Interviewer: The target is the mannitol-specific phosphotransferase enzyme IIA component from Bacillota: MGLFHKTRDRPVLEDLHIYFVCDAGMGSSAMAASQLQKKLKAHGIICRVKNCAIDEVPEDAQILVSHSNFTQRIQKQFPDVRCYSVQGFMNDEEYEQIVEDIMIFRKKKEEKKNNILEKSNIMLNCHADSSDEAIIAMGKLLKASGYIEEGYIQGMLNRDHSLTTYIGNDIAIPHGEYEVKDCVKKTGIAVMIYPEGIKWADGNVRIVIGIAAKNDDHMAILANIAEKLGEMEMVEKVVTGDVDTIYDILAGDVE

The starting nanobody, numbered sequentially, is: QVQLQESGGGLVQAGGSLRLSCAASGGTFSDYAMGWFRQAPGKEREFVAASGRSGGSTYYADSVRGRFTISRDNAKNTVYLEMNSLKPEDTAVYYCAATRDWWFLSLIPSQYAFWGQGTQVTVSS

Backbone model:
Amino acid sequence: MGLFHKTRDRPVLEDLHIYFVCDAGMGSSAMAASQLQKKLKAHGIICRVKNCAIDEVPEDAQILVSHSNFTQRIQKQFPDVRCYSVQGFMNDEEYEQIVEDIMIFRKKKEEKKNNILEKSNIMLNCHADSSDEAIIAMGKLLKASGYIEEGYIQGMLNRDHSLTTYIGNDIAIPHGEYEVKDCVKKTGIAVMIYPEGIKWADGNVRIVIGIAAKNDDHMAILANIAEKLGEMEMVEKVVTGDVDTIYDILAGDVE
Amino acid sequence: QVQLQESGGGLVQAGGSLRLSCAASGGTFSDYAMGWFRQAPGKEREFVAASGRSGGSTYYADSVRGRFTISRDNAKNTVYLEMNSLKPEDTAVYYCAATRDWWFLSLIPSQYAFWGQGTQVTVSS
């Protein structure tokens, strides 16, 4: 029995919006876009690379690639967009350099996203005799990690007492009530694993995920947690996993 | 304490549009984050969309992103769900829900303390 819905209708493409930019009517740019897409796929990046005319570049473009003949015009029209140029549409070495730069850009984007959950804030083999004890332990971890001020901890207890933060599948998500929102210093998530379980409301909790949030920065990780831990097989992998395994499951490696 | 009432459901053909409304009473509406959930027969209730207290933060289920828009009018104590490009799989009872969590645009039904009675949406092929 899962309390989470599953929303996977098809394979998820990465959110990379890459356009090969040309003058209208250049068919070779479609071949170049396809070549770049193939090379990205060979390096594990599943995204669409489209070709378009310079005047048709969408607002959501993150990366532009063009023949060097158009570079100055493109940089002038799109000064805040990451741009690459190639001397030849069939120059394999140039495309490999572009792919390597995209991999670095992607990695930096993922590292910024993953700062909300740090490996040092995943604690294994925890023990608690009650939900309150586990909430206090989580509060102390969040405080020591710089996410909250002391007053948040009582707010976490108050929040759980008003409406349980047990969400099923052996998981609880203690977080502070509204009245302590100003005790949050920065957004962060921490994980404590209780192999022996803790009686918590109507269930037995083995995974405690503490949440301190100032804004929506945590939503992508929370959505991934809800998707992944909707399956009890994955819950068991988290409960029995090491820090690296837990981090990979929770922090957004989709596999 | 807060009471929620949905309206605006009905029968619509695939590709059509509907606008759901959820009127809130009995509390301070601006204290609540609001969510829309749906439940098809024989399935568990699933997240659709959520709006933070001010309306500046929104989040959507992947299955509705780009088709549905949540908004709120704090002067009228009302949250809306504009549904476009409707598909037969959108057929469900749609529920409005409220929580006092300020930061939490929750995907999880158990984290919402107050619920409406629901409004039926049926999308025919």

Designer: All structures and outcomes here are model predictions, untested by experiment.

Interviewer: What do S57P and I108T do to the nanobody in round one?

Designer: Predicted affinity decreases sharply. In CDR2, S57 hydrogen-bonds to the target's D216, while I108 in CDR3 rests against the target's I167. Proline has no hydroxyl to offer, and threonine is smaller and more polar than isoleucine. Either change could matter, but the variant has no reliable placement to inspect.

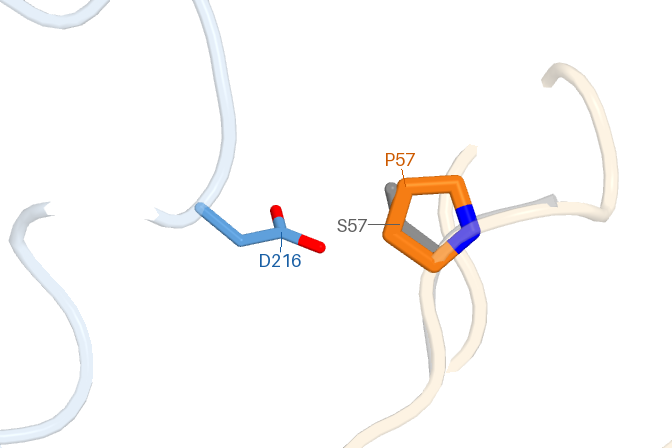
S57P near the target's D216, with the old side chain gray, the new one orange and target residues blue, as in all close-ups. These views use one predicted model apiece and draw its polar contacts as dashes; some don't hold up in repeat predictions, and the text doesn't count them.

Interviewer: What about R53W with Y59V?

Designer: That pair ranks far lower, and its binding position is uncertain. Both sit in CDR2, where R53 has no consistent target partner and Y59 lies against the target's M219. Valine may be too short to replace that ring, though the bulky tryptophan could also be responsible.

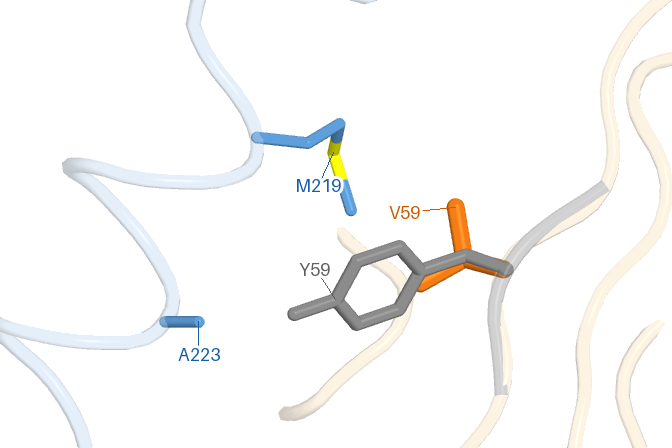
Y59V beside the target's M219 and A223.

Interviewer: And L105N with Q111Y, both in CDR3?

Designer: The variant is predicted to bind much more weakly. L105 touches the target's M219, and Q111 hydrogen-bonds to the target's R159 while lying against I167 and I173. Asparagine brings polarity to a greasy contact, and tyrosine may not fit where glutamine does. With no dependable complex, these remain inferences.

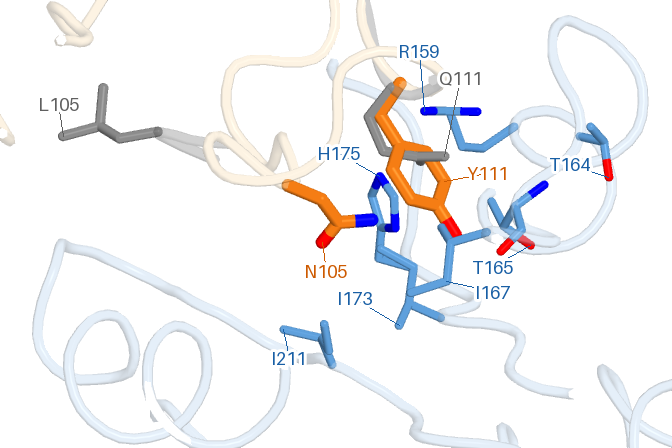
Q111Y and L105N with the target's R159, I167 and I173.

Interviewer: How do Y59M and Q111R fare?

Designer: They make a far poorer predicted binder, with no settled orientation. Methionine keeps position 59 hydrophobic but gives up the flat ring. Arginine at 111 would put a positive charge near the target's R159, plausibly turning a hydrogen bond into repulsion.

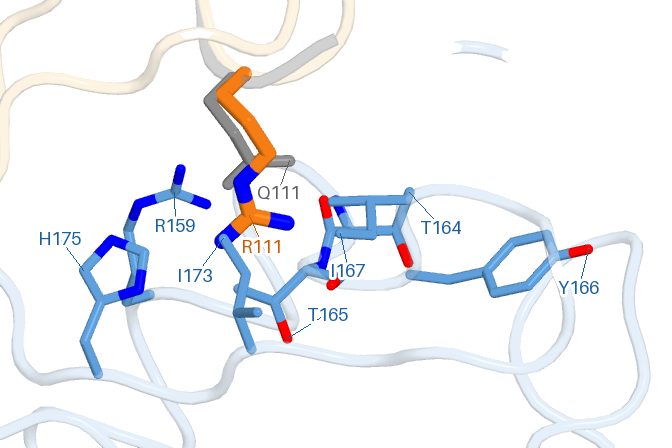
Q111R near the target's R159, I167 and I173.

Interviewer: Round five combines W103F and L105N. What happens?

Designer: It is expected to reduce affinity greatly. W103 in CDR3 leans on the target's A213, and phenylalanine offers a smaller ring there. L105N again removes a hydrophobic partner for the target's M219. Its recurrence makes it a suspect, but it is never tried alone, and this complex is unresolved too.

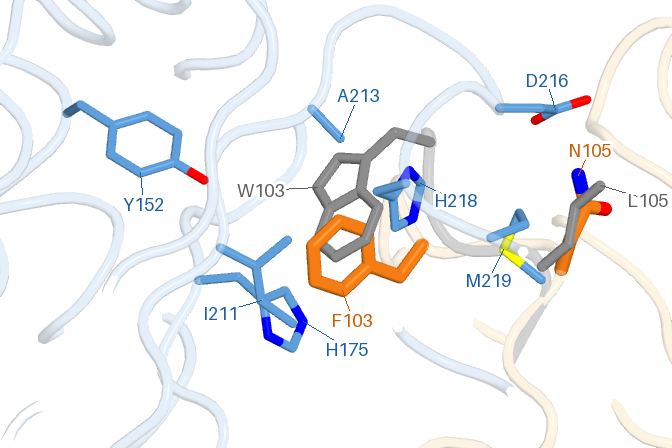
W103F and L105N around the target's A213, H218 and M219.

Interviewer: What comes of D101N and P109I?

Designer: Predicted affinity decreases steeply, and the model cannot place the nanobody reliably. D101 in CDR3 forms a salt bridge with the target's R159 and a hydrogen bond with H175. Asparagine keeps the shape but loses the charge. P109 has no regular target contact, though replacing a proline could reshape the loop.

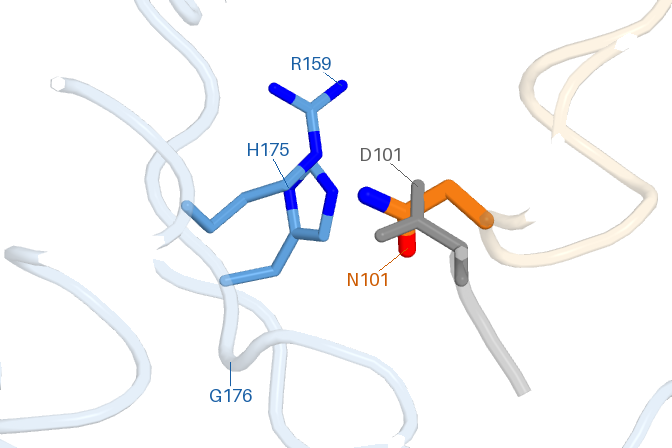
D101N beside the target's R159, H175 and G176.

Interviewer: And Y59D with L107V?

Designer: This also ranks far lower, without a trustworthy complex. Aspartate would set a charge against the target's hydrophobic M219, and valine shortens the CDR3 side chain that reaches the target's A223. The starting sequence remains the working design.

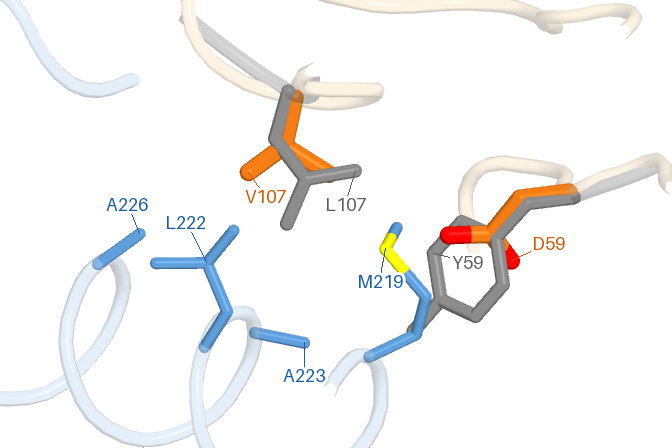
L107V and Y59D near the target's M219, L222, A223 and A226.

Interviewer: What follows from G52K and W103L?

Designer: Predicted affinity increases, and this becomes the working design. G52 in CDR2 has no lasting target contact, whereas lysine reaches the target's D216 and forms a salt bridge. L103 keeps tryptophan's contact with the target's A213, adds H175 and H218, and hydrogen-bonds to H218 through its backbone. Charge pairing and an easier fit may both help.

The nanobody also shifts. Its Y59 gains a hydrogen bond to the target's D216, and framework S63 gains one to the target's D9. In exchange, its L107 leaves the target's A223, and its E46 comes close to the like-charged D9.

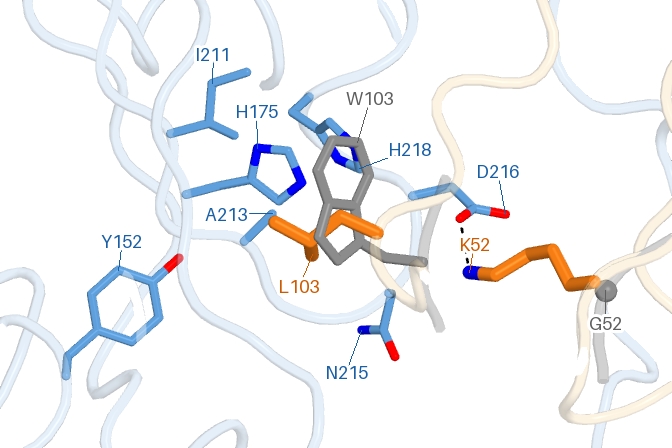
W103L and G52K with the target's H175, A213, D216 and H218.

Interviewer: What do S106V and I108L do on that background?

Designer: The variant is predicted to bind more tightly, so both CDR3 mutations are carried forward. Position 106 only grazes the target's M219 before and after. L108 keeps the contact with the target's I167 and adds F4, so leucine's different branching may suit this hydrophobic patch.

Elsewhere, the nanobody's D101 settles against the target's R159, and its L105 trades the target's I173 for A223. Its W102 and Q111 lose hydrogen bonds to the target backbone at E177 and T164, respectively. Neither mutation can take sole credit.

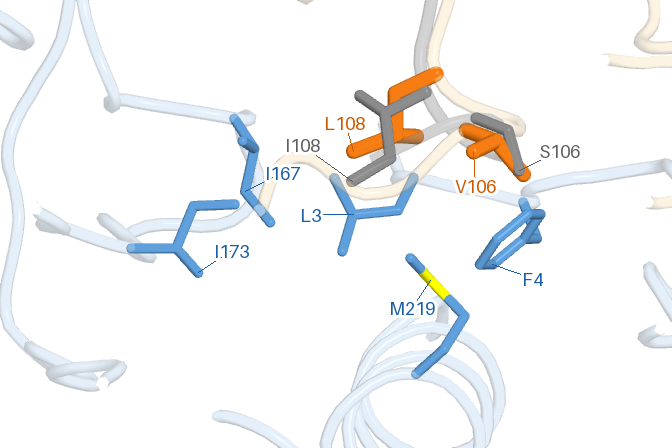
I108L and S106V near the target's F4, I167 and M219.

Interviewer: How about K52Q with D101M?

Designer: That is a much poorer predicted binder than the working design. It removes the charges behind two salt bridges, from K52 to the target's D216 and from D101 to the target's R159. Losing both could explain why no convincing binding arrangement emerges.

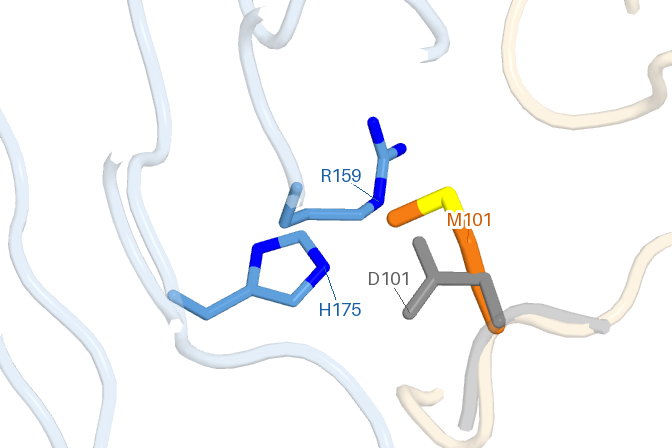
D101M beside the target's R159 and H175.

Interviewer: And L103Y with L105S?

Designer: Predicted affinity decreases markedly, leaving the placement in doubt. L103 fits among the target's H175, A213 and H218, where tyrosine's rigid ring may sit less comfortably. L105 now covers the target's L222 and A223, a nonpolar surface that a small, polar serine would probably cover poorly.

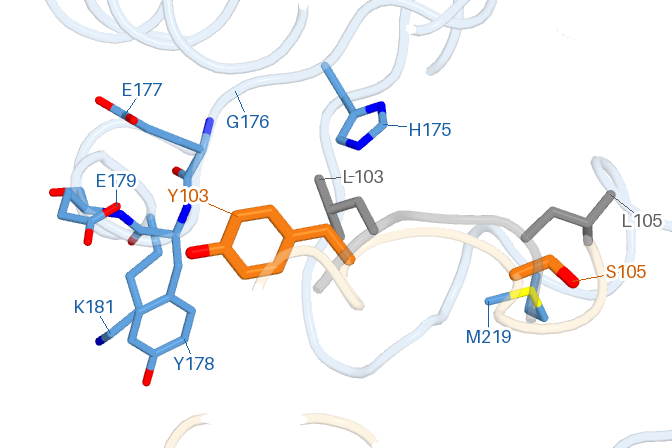
L103Y and L105S with the target's H175, Y178 and M219.

Interviewer: Round twelve brings D101Y and L107R. What is the result?

Designer: It ranks far lower. Tyrosine cannot reproduce aspartate's salt bridge to the target's R159 and may crowd H175. L107 now rests on the target's P11, where arginine would bring charge to a nonpolar contact. The model gives no firm picture of the variant bound.

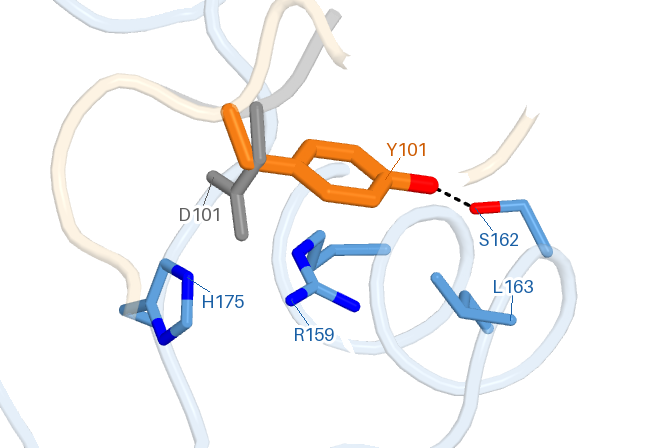
D101Y near the target's R159, L163 and H175.

Interviewer: What if Y59M and D101N come together?

Designer: They are expected to reduce affinity substantially, again with an uncertain complex. By now Y59 uses its ring against the target's L13 and M219 and hydrogen-bonds to D216, a double role that methionine is unlikely to fill. D101N once more removes the charge facing the target's R159.

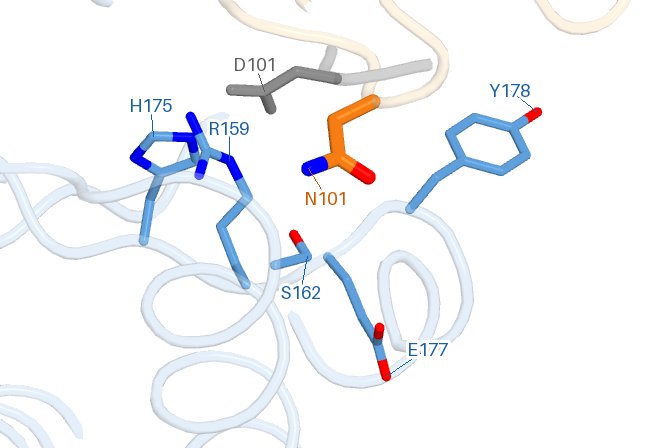
D101N with the target's R159, S162 and H175.

Interviewer: What about S54Y and F104T?

Designer: The variant is predicted to bind far more weakly, although it does keep a defined position. S54 in CDR2 has no stable partner, while tyrosine reaches the target's E59. F104 in CDR3 only brushes the target's H175, H218 and M219, and threonine makes similarly faint contacts with I173, H175, M219 and L222. These contacts don't explain so large a drop.

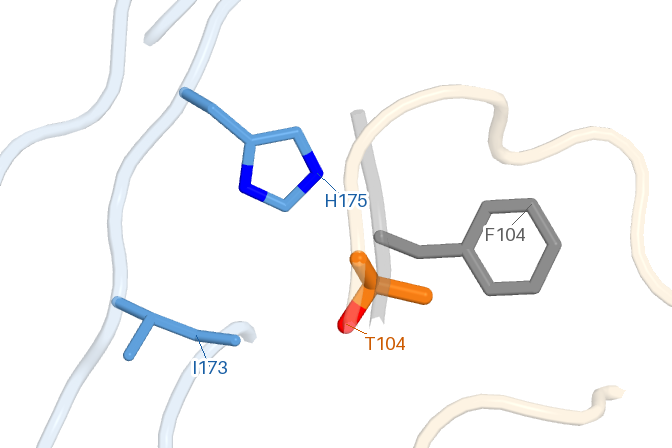
F104T beside the target's I173 and H175.

Interviewer: And T58Q with D101L?

Designer: Predicted affinity decreases heavily, with no credible placement. T58 in CDR2 hydrogen-bonds to the target's E14, both backbone to backbone and through its side chain. Glutamine could keep the backbone bond, but leucine at 101 can offer neither the salt bridge to the target's R159 nor aspartate's hydrogen bond to H175. That seems the likelier cause.

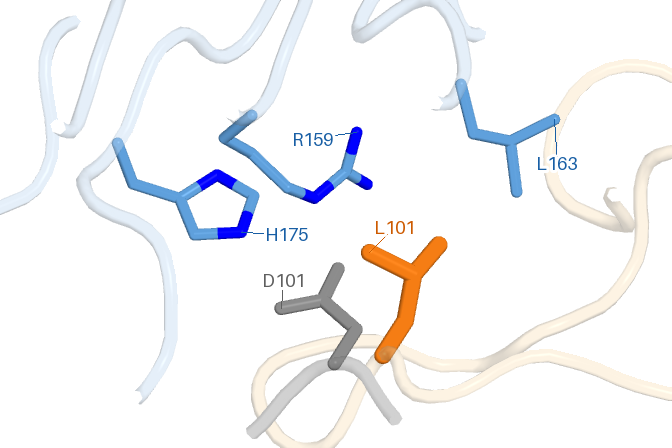
D101L near the target's R159, L163 and H175.

Interviewer: How do S57N and T58I turn out?

Designer: The pair ranks higher and joins the working design. Since the nanobody's shift, S57 has only a faint contact with the target's D216. The longer asparagine hydrogen-bonds to it and also lies against the target's L13. I58 gives up threonine's side-chain hydrogen bond to the target's E14, but keeps the backbone bond and rests against that residue. Together they may seat CDR2 more snugly.

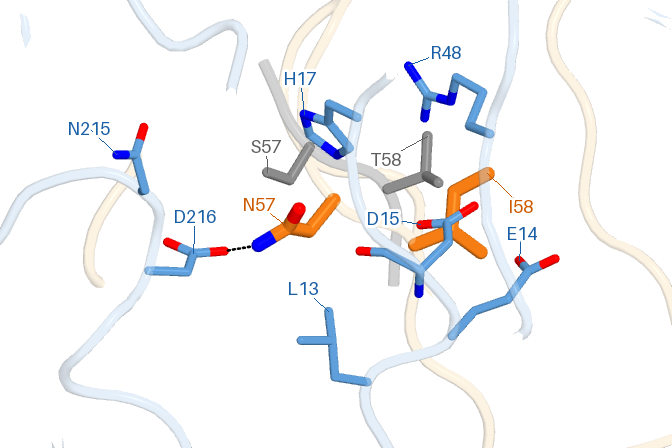
S57N and T58I with the target's L13, E14 and D216.

Interviewer: What happens with R53Y and F104Y?

Designer: They give a much poorer predicted binder and are not kept. Position 53 lies against the target's Y178 as either arginine or tyrosine. F104 skims the target's H175 and M219, and tyrosine adds only a light touch on H218. The lost charge or an awkwardly placed hydroxyl might matter, but the contacts leave the decrease unexplained.

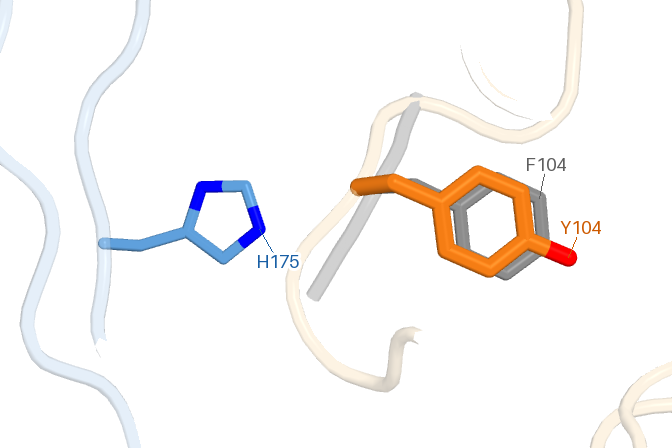
F104Y beside the target's H175.

Interviewer: Which design comes out best overall?

Designer: The one carrying G52K, S57N, T58I, W103L, S106V and I108L. It ranks far higher than the start, and its interface is predicted with confidence: QVQLQESGGGLVQAGGSLRLSCAASGGTFSDYAMGWFRQAPGKEREFVAASKRSGGNIYYADSVRGRFTISRDNAKNTVYLEMNSLKPEDTAVYYCAATRDWLFLVLLPSQYAFWGQGTQVTVSS

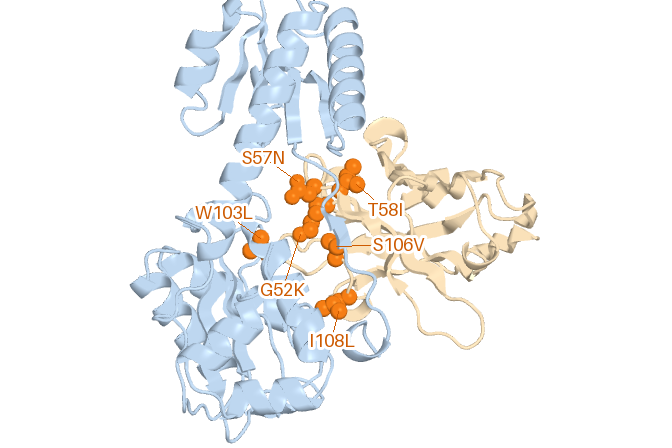
The final complex, with the target pale blue, the nanobody pale orange and side chains that differ from the start as orange spheres.

Interviewer: So what does this target want from a binder?

Designer: The predictions favor two charged anchors: aspartate at 101 facing the target's R159 and H175, and lysine at 52 facing the target's D216. Asparagine at 57 and tyrosine at 59 add hydrogen bonds to D216, and glutamine at 111 adds one to R159.

Around those, they favor aliphatic side chains in CDR3. Leucine at 103 meets the target's H175 and H218, leucine at 105 covers M219, L222 and A223, and leucine at 108 meets I167. The nanobody's V106 and L107 rest on the target's P11, and its W102 lies against E177, Y178 and K181. Backbone hydrogen bonds from the nanobody's I58, Y60 and D62 hold the target's E14, V12 and R10, respectively.

They disfavor removing the charge at 101, losing the tyrosine at 59, making 105 polar, enlarging 111, or replacing F104 despite its light contacts. Since every mutation comes paired with another, each of these preferences is an inference from combined effects.